Scientist: The starting design is an antibody Fv against a PfkB carbohydrate kinase domain-containing protein from Aureicoccus marinus.

Starting design: VH: DVQLQESGPSLVKPSQTLSLTCSVTGDTRNIPYWSWIRKFPGNRLEYMGYVQNTGNAYYNPSLKSRISITRDTSKNQYYLDLNSVTTEDTATYYCANNNLDYWGQGTLVTVSA VL: DIVLTQSPATLSVTPGNSVSLSCRASQSVFLDIHWYQQKSHESPRLLIKYASQLESGIPSRFRGRGRGTRFRLSINSVETEDFGMYFCQQDFYRPSTFGGGTKLEIK

Target: MGLDFIEKHIDAIDLVFLSGKEEMLADLQALSTSKHTLLVPTLGAQGSLAFYENKMYKQEALEVETIVDSTGCGDAFQAAFCLEWIGSKDIQNSLYAGALAAQKVLGYMGGVNTDF

Co-folded model of the target and the binder:
Amino acid sequence: MGLDFIEKHIDAIDLVFLSGKEEMLADLQALSTSKHTLLVPTLGAQGSLAFYENKMYKQEALEVETIVDSTGCGDAFQAAFCLEWIGSKDIQNSLYAGALAAQKVLGYMGGVNTDF
Amino acid sequence: DVQLQESGPSLVKPSQTLSLTCSVTGDTRNIPYWSWIRKFPGNRLEYMGYVQNTGNAYYNPSLKSRISITRDTSKNQYYLDLNSVTTEDTATYYCANNNLDYWGQGTLVTVSA
Amino acid sequence: DIVLTQSPATLSVTPGNSVSLSCRASQSVFLDIHWYQQKSHESPRLLIKYASQLESGIPSRFRGRGRGTRFRLSINSVETEDFGMYFCQQDFYRPSTFGGGTKLEIK
């Protein structure tokens, strides 16, 4: 399995974020059998998945009117996922939070940081 | 702990627009979008599309020229409009949440002259 | 679109016996198969998500398995409340599609 991934450790759980491909999903699910590993592959337009304790969770990509630039979508997804995870420990809600953050980045024109 | 209920006419004439309302009650936090599904005579189910709480929608390509799914978040209501119906649109119409684990009771719409 | 073929179309069983229902996809949908029960005059009821993940409140006599293109729903010791239609659904490729259903009826 060749991959670029980012690992975070939160409350004794290793969160692993990576750009996923369909052919790696079975391996990712098998790697999730540990109670301490939460694997979160993103699939671009197909959305995102999470694997934990051999279970799969899915979040479809949320619709945007116009895709301006995908730069920063992965970072926004990961940050929002982690914030929700810290608060709720709910995998499905964390996927949704990540998808919302990615949706906002995809629709943002010009890459300007004036809306903070 | 979400309840959904479809409402609208049970009979629509060919070439008219079929318009249905889904009324939602209960805890809708963390439900990102709402779906419409229909079941034809003969037990064939078709996923029609969804609308996000933001107003963005996805439509099954087989319906894209005829379908509109919209919402009014202040009323927790979600709307299906299907234009230019034919007798082949006769079906039971359901609304559901994104995970399809909460469904309305369904409403039979007959398209007949 | 992904075609899901369910077999058999009708399955007759005496309560207490076990059954297995088949769902075959026209191409791999990985684990993204969900199973629903629909009794007469009721809405569909989600039983199993992602091939094998039993929904809360669903009796443990229901079990799903499979991956890729071939999936099965098993019911151990069928009870009278289990009779009705069973549908599989894939949600891996858009548009999401459903199988044609299996009618489970009393023998």

How does it sit?

Colleague: Structures and outcomes here are computed, with no binding measured. Binder residues carry VH or VL, numbered sequentially along each chain; unlabelled residues are the target's. VL covers the strand around Met56 and Lys58 and the helix bearing Glu22 and Leu25, and reaches Glu60. VH surrounds loop residue Glu63 and touches Asn93 and Tyr96.

Scientist: Take VH Ala57→His with VL Phe30→Leu. The CDR-H2 alanine grazes Glu63; the CDR-L1 phenylalanine rests against Leu25, Ala26, Phe51 and Met56. Is this a worse binder?

Colleague: Yes, it is predicted to bind far worse, with no reliable placement. Leucine may underfill that hydrophobic patch, though the histidine could also be responsible.

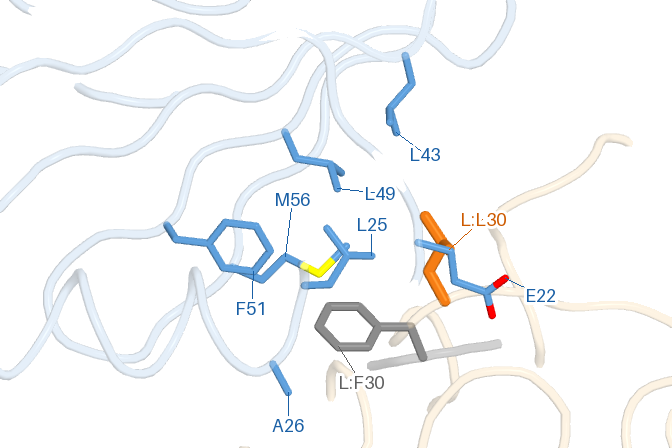
VL Phe30→Leu near target Leu25, Ala26, Phe51 and Met56, with the old side chain gray, the new orange and target residues blue. Dashes in these pictures mark polar contacts in a single prediction; the text counts only contacts that most of the models share.

Scientist: In CDR-H2, VH Gln52→Pro and VH Tyr58→Asp? Both old residues touch Glu63; the glutamine also hydrogen-bonds to its backbone and meets Leu62. Stronger or weaker?

Colleague: Much weaker in the prediction, and the pose is uncertain. Proline cannot donate that bond, and aspartate may repel Glu63.

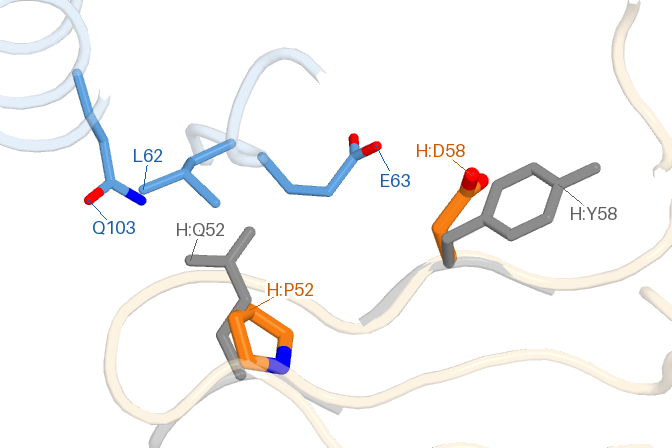
VH Gln52→Pro and VH Tyr58→Asp, overlaid on the earlier pose, near target Leu62 and Glu63.

Scientist: VH Pro32 in CDR-H1 lies against Tyr96; VL Phe92 in CDR-L3 touches Glu22 and bonds to Gln46 through its backbone. What do VH Pro32→Tyr and VL Phe92→Ile do to affinity?

Colleague: Predicted affinity holds steady. The tyrosine keeps Tyr96 and hydrogen-bonds to Asn93, while isoleucine meets Gln46 and Lys58. Some bonds to Glu63 are lost, so the changes may cancel.

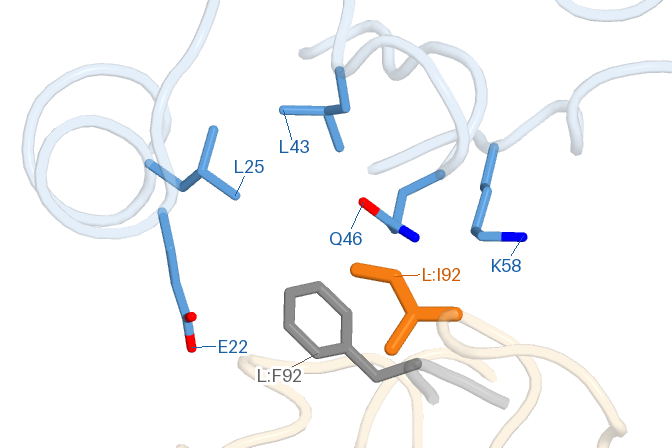
VL Phe92→Ile near target Glu22, Gln46 and Lys58.

Scientist: In CDR-L1, VL Leu31 touches Met56 and VL Asp32 forms a salt bridge with Lys58. Do VL Leu31→Asn and VL Asp32→Glu favour complex formation?

Colleague: They strongly disfavour it in the model, leaving no convincing pose. Asparagine may suit Met56 poorly, or the longer acid may not fit.

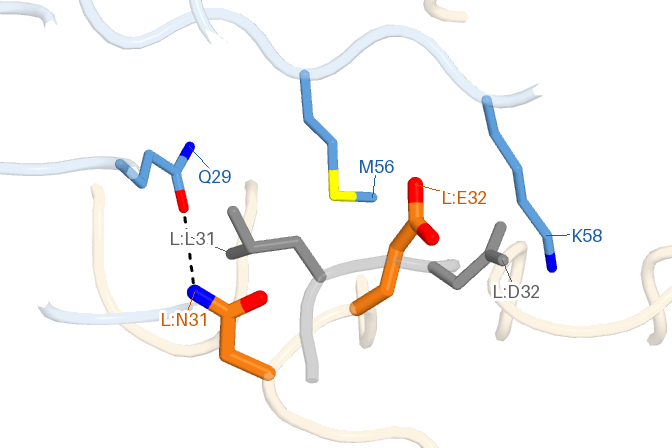
VL Leu31→Asn and VL Asp32→Glu near target Met56 and Lys58.

Scientist: Do VH Asn98→Gln and VL Tyr93→Arg damage binding? The CDR-H3 asparagine has no lasting contact; the CDR-L3 tyrosine brushes Glu22 and Gln46.

Colleague: They don't; predicted binding improves, and this becomes the parent sequence. Arginine forms a salt bridge with Glu22, while glutamine makes no firm contact and VH Tyr58 leaves Glu63. The charge pair is the likelier cause, though it isn't isolated.

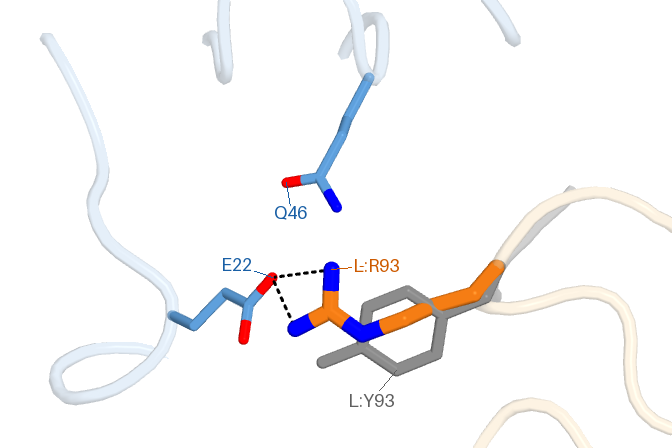
VL Tyr93→Arg near target Glu22 and Gln46.

Scientist: Now VH Asn99→Gln and VL Phe92→Trp. The asparagine holds nothing, and the phenylalanine touches Glu22. Is the variant a worse binder than its parent?

Colleague: No, it is predicted to bind far better and becomes the new parent sequence. Tryptophan keeps Glu22 and reaches Leu25 and Leu49, plausibly burying more hydrophobic surface. The new glutamine only skims Gln92, and VH Gln52 gains a hydrogen bond to Gln103.

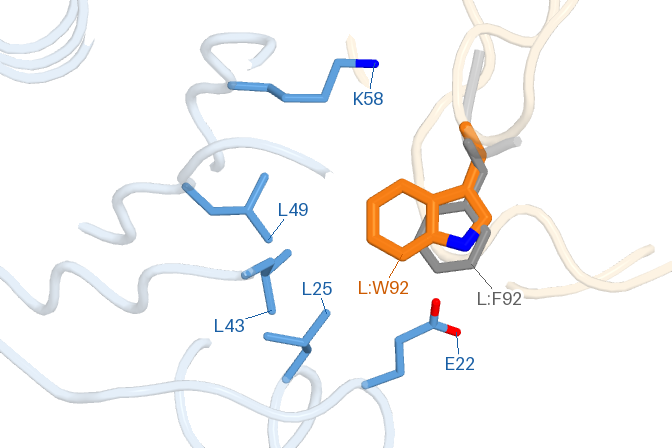
VL Phe92→Trp near target Glu22, Leu25 and Leu49.

Scientist: VH Tyr50 in CDR-H2 hydrogen-bonds to Glu63; VL Arg94 in CDR-L3 bridges Glu60 and Glu63. With VH Tyr50→Phe and VL Arg94→Lys, stronger or weaker?

Colleague: Neither; predicted binding is about equal. Both positions release Glu63, but lysine still pairs with Glu60, and VH Asn56 bonds to the Glu63 backbone. Keeping the positive charge may be enough.

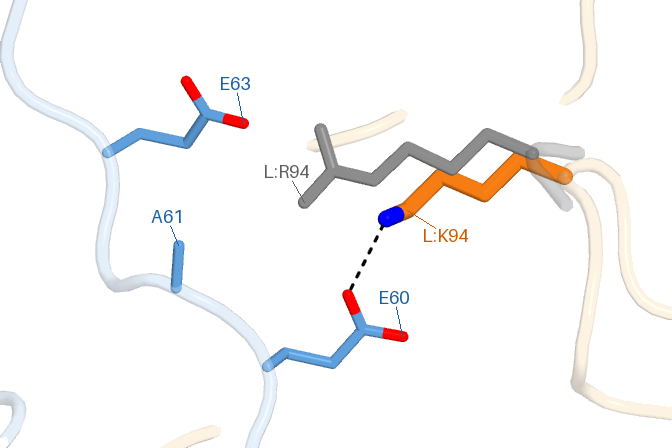
VL Arg94→Lys near target Glu60 and Glu63.

Scientist: What do VH Asn56→Lys and VL Tyr50→Arg do to affinity? The asparagine touches Glu63; the CDR-L2 tyrosine lies along Met56, Tyr57 and Lys58, bonding to the Lys58 backbone.

Colleague: They lower predicted affinity. Lysine touches Glu63 and Glu65 without a salt bridge. Arginine keeps Met56 and Tyr57 but loses Lys58, perhaps through charge repulsion.

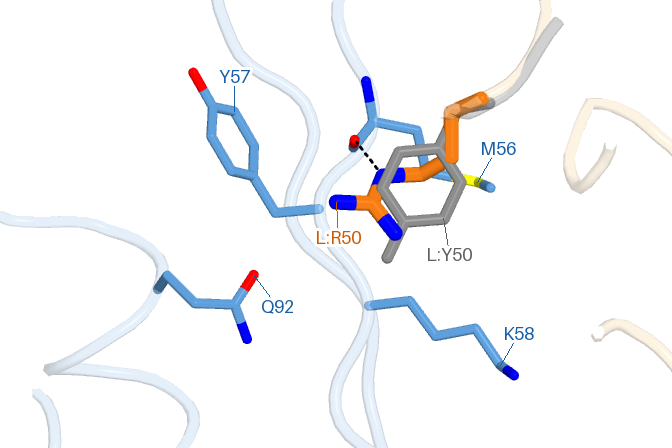
VL Tyr50→Arg near target Met56, Tyr57 and Lys58.

Scientist: Do VL Trp92→Asp and VL Arg94→Phe favour the complex? They replace the ring against Leu25 and Leu49 and the bridges to Glu60 and Glu63.

Colleague: The modelled complex is heavily disfavoured, with no dependable pose. Both probably mismatch their surroundings: an acid beside leucines and Glu22, an uncharged ring beside glutamates.

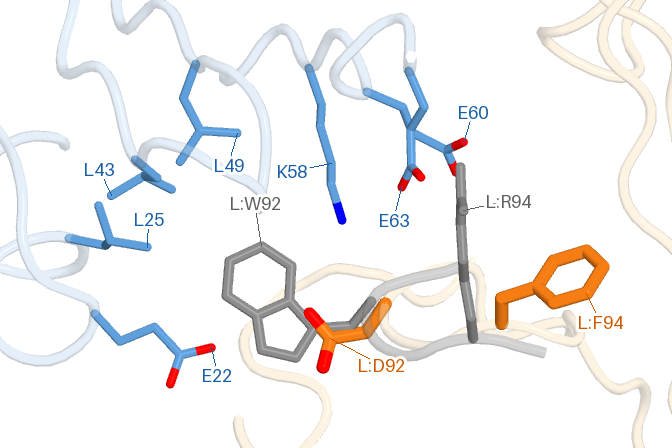
VL Trp92→Asp and VL Arg94→Phe near target Glu22, Leu25, Leu49, Glu60 and Glu63.

Scientist: VH Pro32 meets Tyr96, and VH Tyr33 now hydrogen-bonds to Glu60. Do VH Pro32→Gly and VH Tyr33→Phe damage binding?

Colleague: They do; predicted binding suffers badly. Neither new residue holds the target, and VH Tyr50 and VH Gln52 lose Glu63. Glycine may loosen the loop, while phenylalanine lacks the bonding hydroxyl.

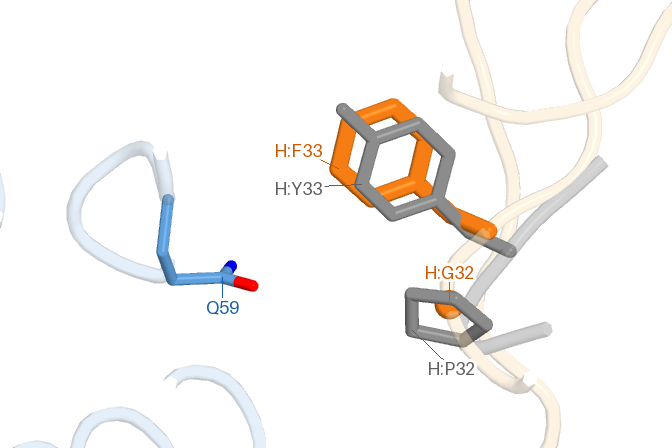
VH Pro32→Gly and VH Tyr33→Phe near target Gln59, with the old binder overlaid on the new pose.

Scientist: Is the binder worse after VH Gln98→Pro and VL Asp32→Phe? The glutamine grazes Gln59; the aspartate pairs with Lys58.

Colleague: Yes, it is predicted to bind worse. Proline has no stable contact. The ring meets Leu49, Met56 and Lys58, but VL Phe30 loses Phe51 and Met56, and VL Asp91 loses its bridge to Lys58. Crowding may be responsible.

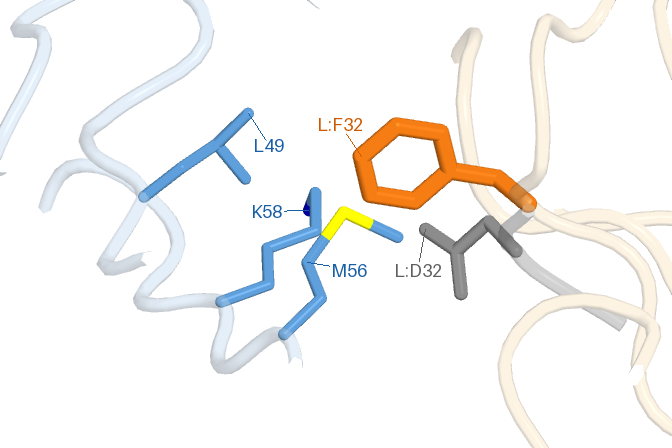
VL Asp32→Phe near target Leu49, Met56 and Lys58.

Scientist: And VH Pro32→Tyr with VL Asp32→Leu, replacing the Tyr96 contact and that Lys58 pairing: stronger or weaker?

Colleague: Neither, by the prediction. Tyrosine touches Asn93 and Tyr96, and leucine touches Met56 and Lys58, while VH bonds to Glu60 and Glu63 disappear. The aspartate's salt bridge seems replaceable, at least in this combination.

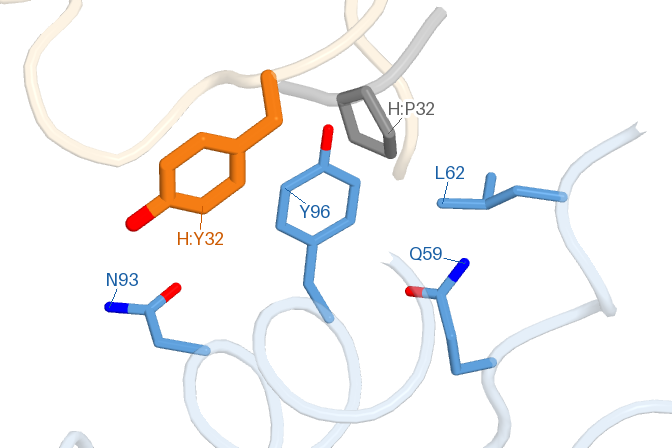
VH Pro32→Tyr near target Asn93 and Tyr96.

Scientist: What happens to affinity with VH Pro32→Val and VL Leu31→Phe, where the old residues touch Tyr96 and Met56 respectively?

Colleague: Predicted affinity falls sharply. Both contacts survive and phenylalanine adds Gln29, though VH bonds to Glu60 and Gln103 vanish. The contacts don't clearly explain so large a drop.

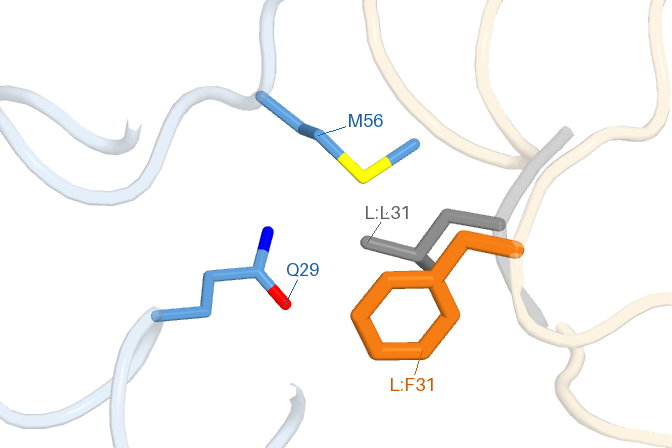
VL Leu31→Phe near target Gln29 and Met56.

Scientist: Is complex formation favoured by VL Leu31→Tyr, at Met56, and VL Arg94→Thr, at Glu60 and Glu63?

Colleague: It is strongly disfavoured in the model, and the pose changes. Tyrosine touches Leu25, Ala26 and Met56, bonding to Gln29 and the Leu25 backbone, but threonine only brushes Glu60. The added contacts apparently cannot offset the lost charge or the shift.

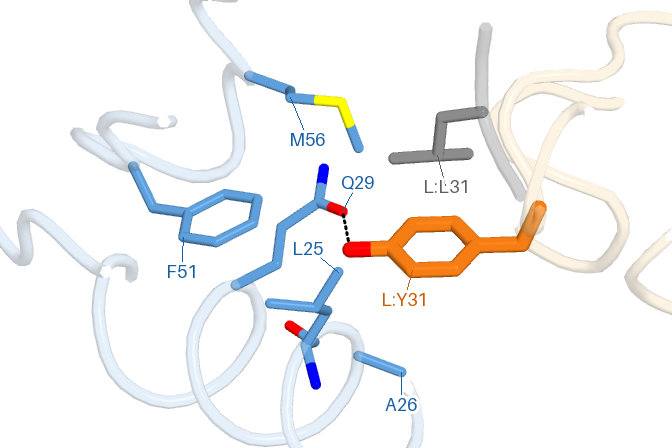
VL Leu31→Tyr near target Leu25, Ala26, Gln29 and Met56.

Scientist: VH Gln52 touches Leu62 and Glu63 and bonds to Gln103; VL Arg93 pairs with Glu22. Do VH Gln52→Ser and VL Arg93→Asn damage binding?

Colleague: They do; predicted binding suffers. Neither replacement keeps a lasting contact, probably because both are shorter and asparagine is uncharged.

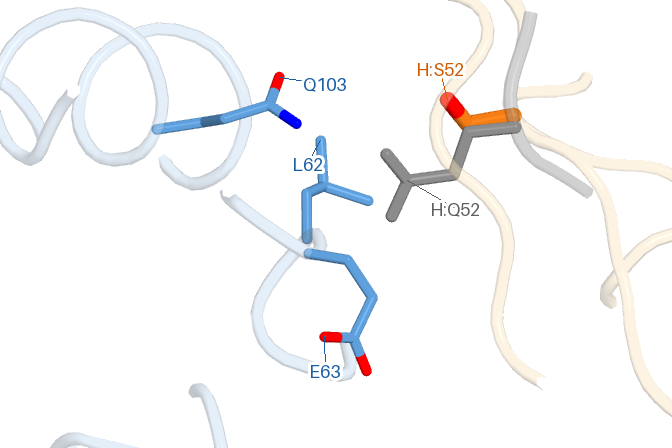
VH Gln52→Ser near target Leu62, Glu63 and Gln103.

Scientist: Is the binder worse with VL Trp92→Phe and VL Arg94→Thr? The old residues cover Glu22, Leu25 and Leu49, and bridge Glu60 and Glu63.

Colleague: Yes, far worse in the prediction. Phenylalanine keeps only Glu22, and threonine holds nothing. Losing both hydrophobic cover and charge pairing probably explains it.

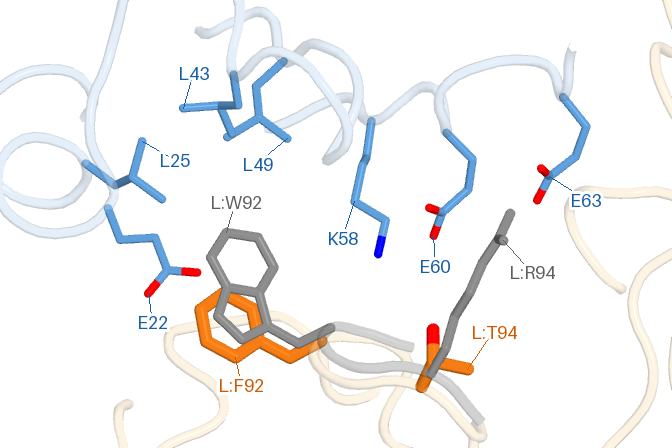
VL Trp92→Phe and VL Arg94→Thr near target Glu22, Leu25, Leu49, Glu60 and Glu63.

Scientist: Which design is best overall?

Colleague: The one carrying VH Asn98→Gln, VH Asn99→Gln, VL Phe92→Trp and VL Tyr93→Arg. It is predicted to bind far better than the start, with moderate confidence in its interface.

Final design: VH: DVQLQESGPSLVKPSQTLSLTCSVTGDTRNIPYWSWIRKFPGNRLEYMGYVQNTGNAYYNPSLKSRISITRDTSKNQYYLDLNSVTTEDTATYYCANQQLDYWGQGTLVTVSA VL: DIVLTQSPATLSVTPGNSVSLSCRASQSVFLDIHWYQQKSHESPRLLIKYASQLESGIPSRFRGRGRGTRFRLSINSVETEDFGMYFCQQDWRRPSTFGGGTKLEIK

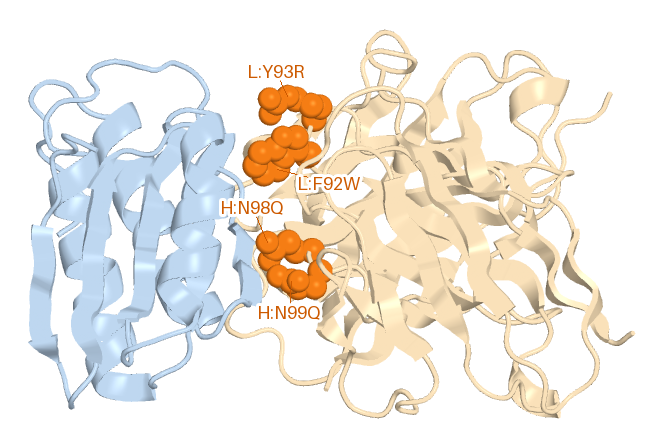
The whole final complex, with the target pale blue, the binder pale orange and side chains differing from the start as orange spheres.

Scientist: So what does this target want?

Colleague: The predictions favour a large aromatic at VL 92 over Leu25 and Leu49, arginine at VL 93 for Glu22, and arginine or lysine at VL 94 for Glu60. They favour keeping VL Phe30, VL Leu31 and VL Tyr50 around Met56, and the polar reach of VH Tyr33 and VH Gln52. VH 32 tolerates tyrosine, and VL 32 leucine alongside it. Avoid uncharged residues at VL 94, acids near the glutamates, positive charge beside Lys58, and rings at VL 31 or VL 32. Mutations come in pairs throughout, so each single-position preference remains an inference.